User: The site I want to bind mixes positive and negative side chains with a few hydrophobic ones and glycine-containing loops. How can a helical binder suit such a patchwork? The target is the UPF0311 protein SAMN03080599_02061 from Eubacteriales.

Target sequence: MMLETDLIMTLKVDIGAHQIVGDTVKGHLKVIPITGGSFEGPGMKGRVIPGGADWNSLIGGKLRHVFAKYTIETDDGELISIENEGYGEDTEPKPFIRTVPRFTVREGSPYDYLRSGVFVGSLKKGDGEFVEIQIFKLR

Starting minibinder, 78 residues: LSKRGLNPAGKKIVEEAEAVKKKIHKVFNAKEEAVEEYGKKHGLSERQVEEKLSKLNIERHAKNQVVDQEARRKIAGQ

Computed backbone of the complex, before any changes:
Amino acid sequence: MMLETDLIMTLKVDIGAHQIVGDTVKGHLKVIPITGGSFEGPGMKGRVIPGGADWNSLIGGKLRHVFAKYTIETDDGELISIENEGYGEDTEPKPFIRTVPRFTVREGSPYDYLRSGVFVGSLKKGDGEFVEIQIFKLR
Amino acid sequence: LSKRGLNPAGKKIVEEAEAVKKKIHKVFNAKEEAVEEYGKKHGLSERQVEEKLSKLNIERHAKNQVVDQEARRKIAGQ
Repeated sequence: MMLETDLIMTLKVDIGAHQIVGDTVKGHLKVIPITGGSFEGPGMKGRVIPGGADWNSLIGGKLRHVFAKYTIETDDGELISIENEGYGEDTEPKPFIRTVPRFTVREGSPYDYLRSGVFVGSLKKGDGEFVEIQIFKLR
Repeated sequence: LSKRGLNPAGKKIVEEAEAVKKKIHKVFNAKEEAVEEYGKKHGLSERQVEEKLSKLNIERHAKNQVVDQEARRKIAGQ
């Protein structure tokens, strides 16, 4: 039996210069500011609000951990909080990092359906100062 | 840098700036590959390589900021 997914969101997440924290108990840490961006999907589109960041660690020299927290705003003015976390091996070739995004919305939001379900993200380095993210919902 | 709300001259300015930044990105991708190859050849730790790559990231960002700043000046002069 194969699991099926629906693409629910594609994001262009603009990023800024790396802020190197250095070696920590959780690996070599850098913080990557999120400076803006856009997103689009069935039934929603809008912008990425600047101010979030990705806490990005290289653990044991091989395991990349990403944890991004940020907010997006739909064109109709609703805010959606995103926490997007995942692990990838630092091996070649590696065009994608797989993640498990989680969404938070206000009570009564028309996007309240995002609070439940199993989601998977696929992150790809952009050909500029941005990351391309596709988010899929498991059927 | 957005084309939203711009007349055709403004959109062309943004397109030209994006083309310049694409060339910058290509140059820095090559520099990053060279850093990784140098690290393998000389036995650098992954931390040492990460630091070198981060310096390239900072430099690339600074160059891109200059391109965007000039584009904004040209648009404002429309």

Model: It has to pair charges and satisfy polar groups while fitting the surface. All structures and binding effects here are inferred by computation, not observed. Each mutant alters the binder and is compared with the current lead, initially your starting design.

User: What does S54→D/N57→Q do, on the second helix?

Model: It is expected to enhance affinity greatly and becomes the current lead. D54 still touches target I20, adding a hydrogen bond to H18 and a salt bridge to K30. The longer Q57 hydrogen-bonds to the backbone of both target G16 and H18, where asparagine reached only H18. Either substitution could contribute.

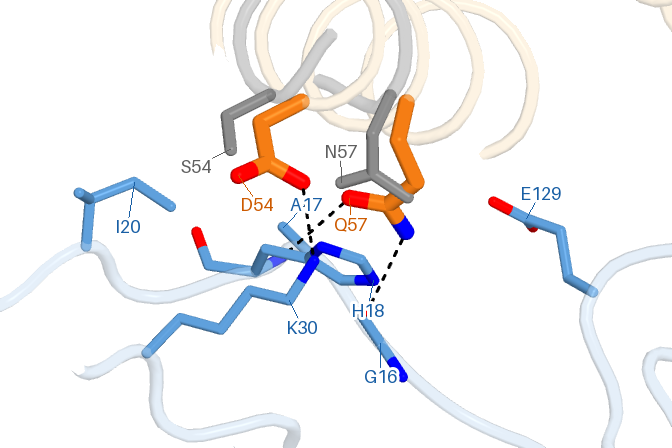
S54→D/N57→Q with target G16, A17, H18, I20 and K30; old side chains are gray, new ones orange and target residues blue. These views use one predicted model apiece and draw its polar contacts as dashes; the text follows the consensus of the predictions, so the two can differ.

User: And E46→K, on the same helix?

Model: The modelled interaction is about as strong, so the lead stays. Glutamate pairs with target R64 but sits near negative D90. Lysine reverses this, apparently trading one repulsion for another.

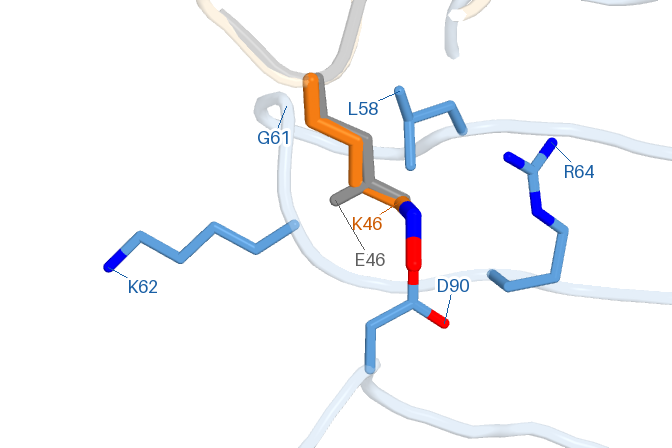
E46→K with target L58, R64 and D90.

User: What about K55→V/Q57→S?

Model: This mutant underperforms badly in silico. Position 55 makes no steady target contact either way, while the short S57 loses both backbone hydrogen bonds. That is the likelier cause, though the pair is not separated.

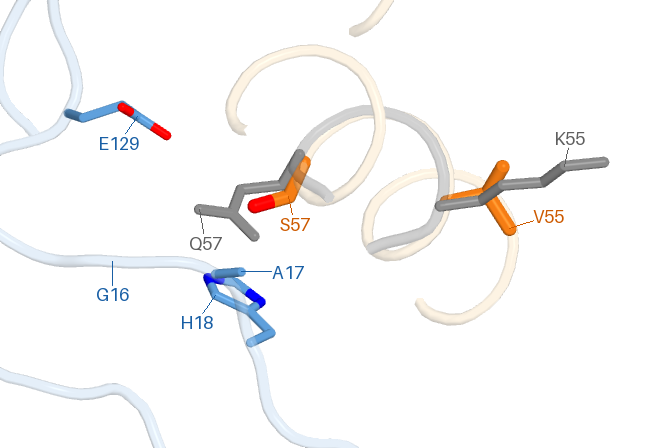
K55→V/Q57→S with target G16, A17 and H18.

User: How does E46→I fare?

Model: It is predicted to be helpful and joins the lead. Isoleucine gives up the salt bridge to target R64 but still rests against L58 and D90. A neutral side chain probably suits a spot flanked by opposite charges, since it repels neither.

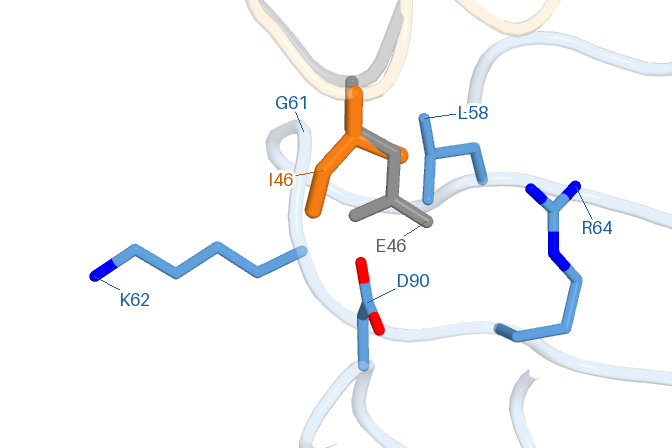
E46→I with target L58, R64 and D90.

User: What happens with I46→L/R47→S?

Model: The modelled interaction gets much weaker. L46 touches target G61 instead of L58 and D90. S47 loses arginine's salt bridge to target D23 and hydrogen bond to H28. Both changes could matter.

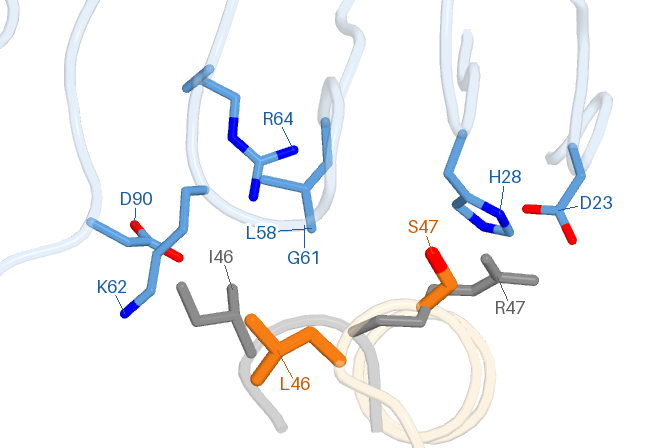
I46→L/R47→S with target D23, H28, L58, G61 and D90.

User: And Q57→M?

Model: It is expected to reduce affinity. Methionine still lies against target A17 and H18, but has no amide to bond with the loop backbone, suggesting that shape alone is insufficient.

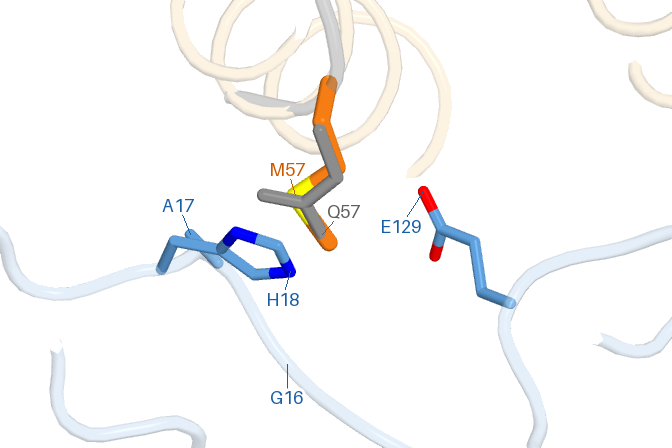
Q57→M with target G16, A17 and H18.

User: What about D54→R/Q57→M?

Model: The pair is predicted to be very harmful, and no reliable binding pose emerges. Methionine alone costs less, so arginine probably adds to the damage, perhaps by bringing positive charge near target K30.

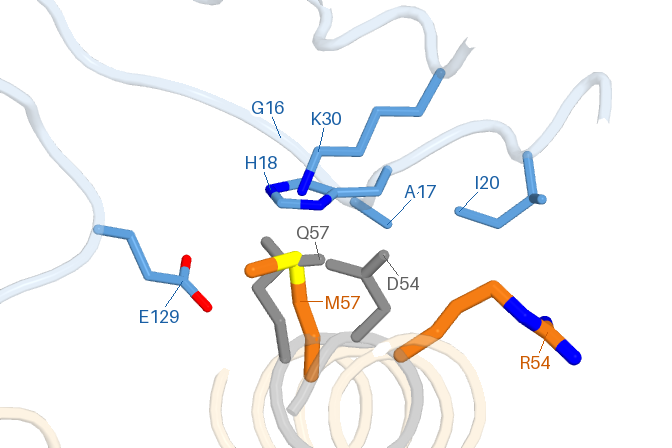
D54→R/Q57→M with target G16, H18, I20 and K30.

User: How about I46→K/I58→L?

Model: In silico, it underperforms by a wide margin. K46 pairs with target D90 but approaches positive R64. The binder's new L58 contacts target A17 and H18, whereas isoleucine only grazed H18 and I20. Restoring charge at 46 plausibly hurts, but leucine's share is unknown.

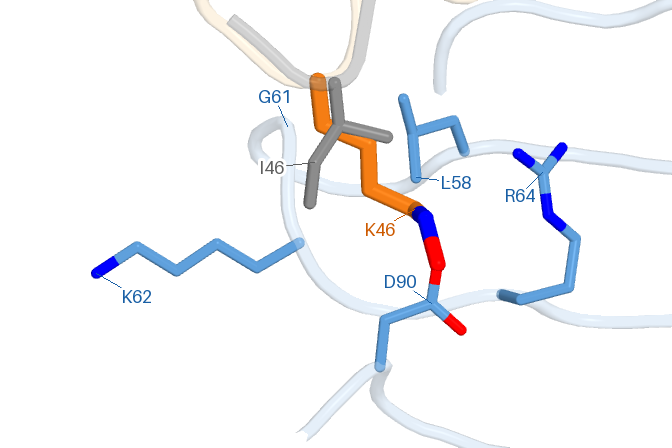
I46→K with target L58, R64 and D90.

User: What does R47→Y/N64→K do?

Model: It is expected to reduce affinity sharply. Y47 still touches target H28 but loses that hydrogen bond and the D23 salt bridge. Binder K64 contacts target E129 without asparagine's hydrogen bond. Neighbouring contacts also rearrange, so the cost cannot be assigned to one substitution.

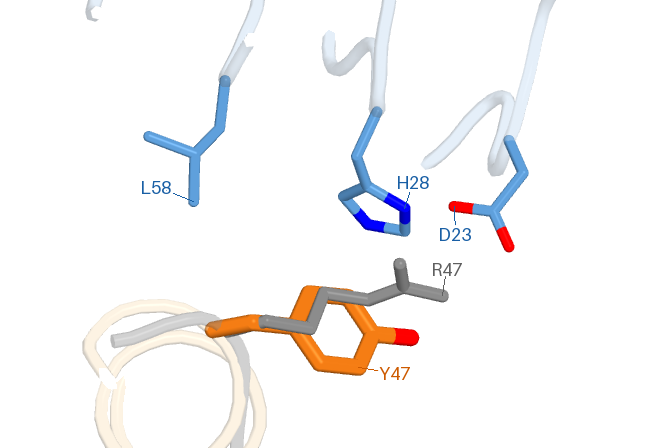
R47→Y with target D23, H28 and L58.

User: And R60→Q, further along that helix?

Model: It is predicted to be harmless, without displacing the lead. Both side chains only brush target E129, which may explain the tolerance.

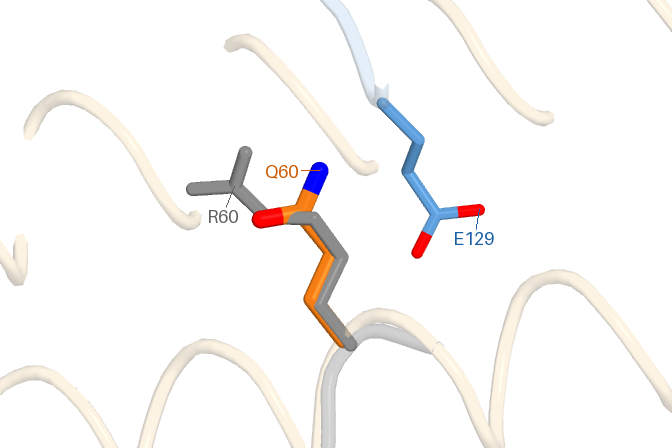
R60→Q with target E129.

User: On the first helix, what about E32→P?

Model: The modelled interaction becomes far weaker. The salt bridge to target K125 disappears, and binder H61 loses its hold on E129. Proline also tends to disrupt helices, so the cost may reflect shape as well as charge.

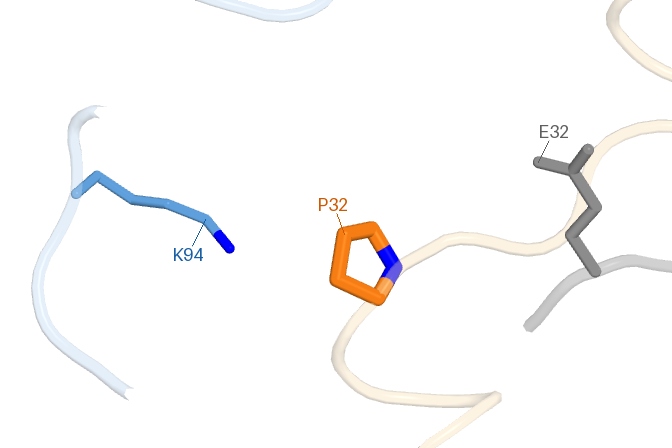
E32→P with target K94, the old binder overlaid on the new pose.

User: How does D54→A do?

Model: It is predicted to be highly harmful. Alanine loses the hydrogen bond to target H18 and the salt bridge to K30, and scarcely reaches I20. This single substitution supports a central role for the aspartate.

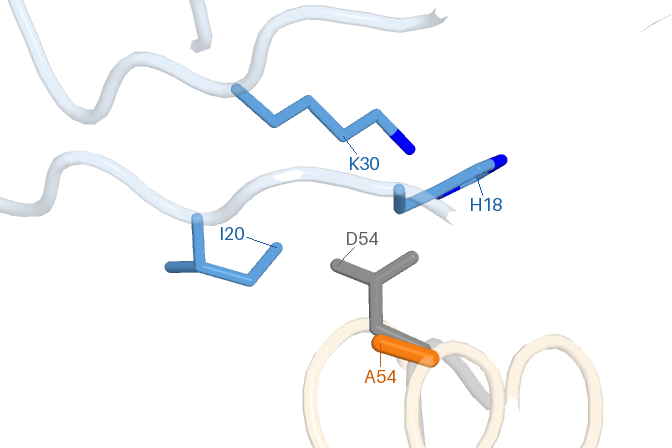
D54→A with target H18, I20 and K30.

User: And Q57→R?

Model: A large reduction in affinity is expected. Arginine loses glutamine's backbone hydrogen bonds and sits near target K30 and K125, probably adding repulsion.

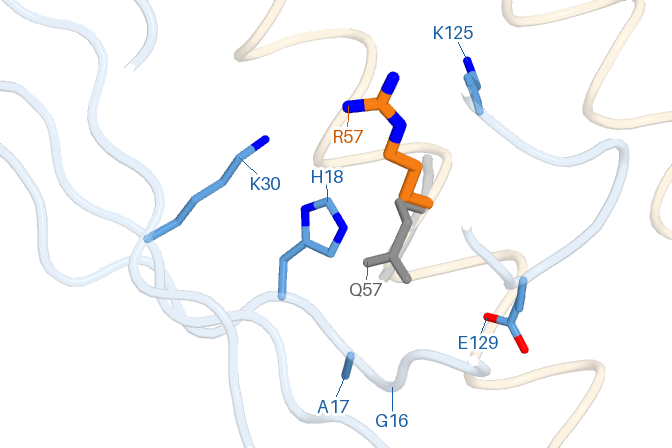
Q57→R with target G16, H18, K30 and K125.

User: What about E51→I, on the second helix?

Model: It underperforms in silico. Either residue makes only marginal contact with target H28, so direct contacts do not explain this. Binder R47 loses its hydrogen bond to H28, hinting at an indirect effect.

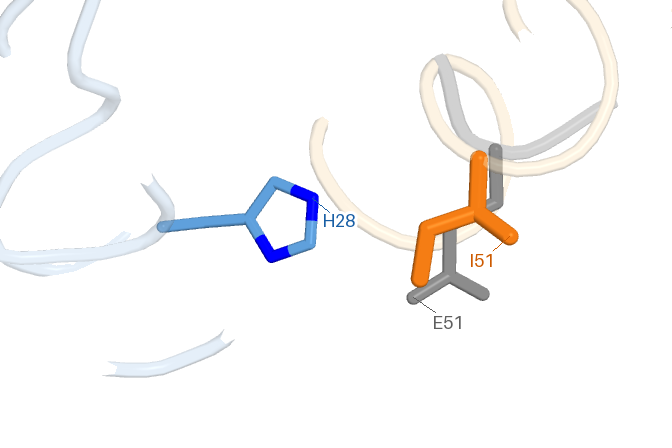
E51→I with target H28.

User: What does Q57→N do?

Model: The modelled interaction gets weaker. One methylene shorter, asparagine keeps the backbone hydrogen bond to target H18 but misses G16 and A17. Reach seems to matter alongside the amide, and glutamine likely contributes to the first mutant's gain.

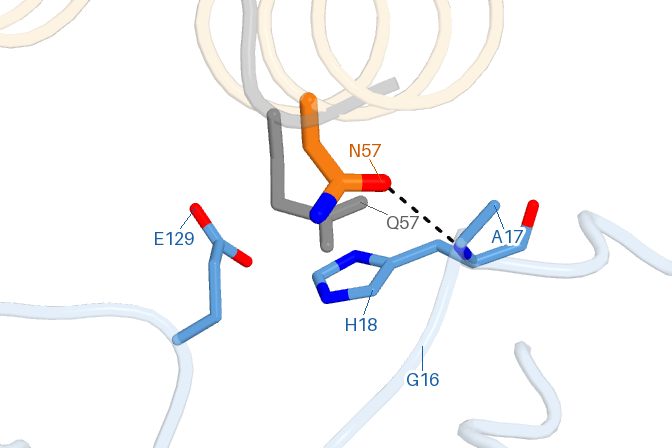
Q57→N with target G16, A17 and H18.

User: How about H25→N, on the first helix?

Model: It outperforms the current lead in silico and replaces it. Asparagine gives up histidine's hydrogen bonds to target D127 and G128, but still touches G128. Binder N29 now bonds to the D127 backbone, and R60 settles against target E129. The smaller residue may let its neighbours fit this loop better.

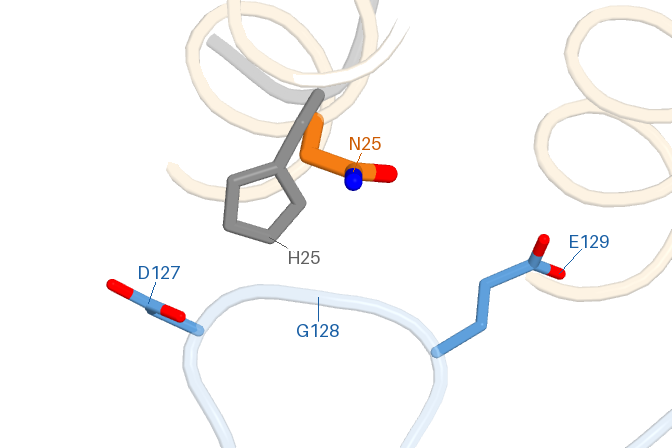
H25→N with target D127, G128 and E129.

User: And E33→D/E50→D?

Model: Predicted affinity is essentially unchanged, and the lead stands. Position 33 has no steady target contact. The shorter D50 keeps the salt bridge to target R64 but loses the one to K30, which therefore seems dispensable here.

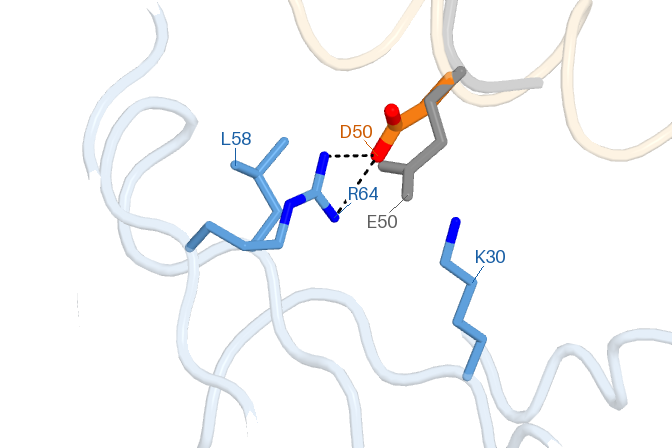
E50→D with target K30, L58 and R64.

User: Which design is best overall, and what does this target want?

Model: The best carries H25→N/E46→I/S54→D/N57→Q. It far outperforms the start in silico, with a confidently predicted interface.

Final sequence: LSKRGLNPAGKKIVEEAEAVKKKINKVFNAKEEAVEEYGKKHGLSIRQVEEKLDKLQIERHAKNQVVDQEARRKIAGQ

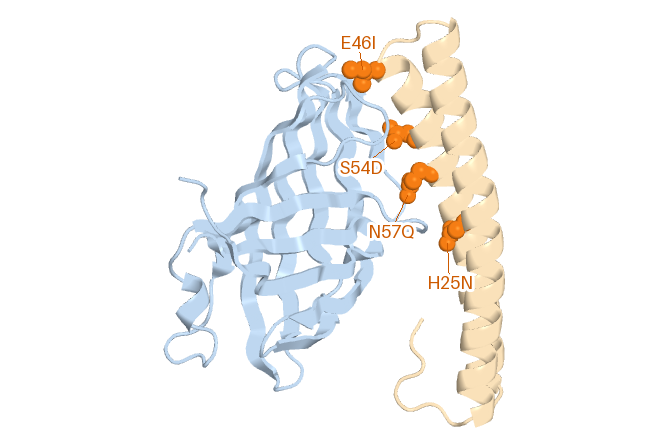
The final complex, with the target pale blue, the binder pale orange and side chains that differ from the start as orange spheres.

The predictions favor a second helix centred on aspartate at 54, for target H18 and K30, and glutamine at 57, whose amide reaches the G16 and H18 backbone. They favor neutral isoleucine at 46, against target L58, K62 and D90. The best design also keeps R47 for target D23 and H28, an acid at 50 for R64, and binder H61 and N64 for target E129, though none of these is varied alone.

On the first helix, the predictions favor asparagine over histidine at 25, beside target G128, with binder N29 bonding to the D127 backbone and E32 pairing with K125. Position 60 tolerates glutamine. The changes to avoid are charge at 46, loss of the acid at 54, shorter, nonpolar or positive side chains at 57, isoleucine at 51 and proline at 32.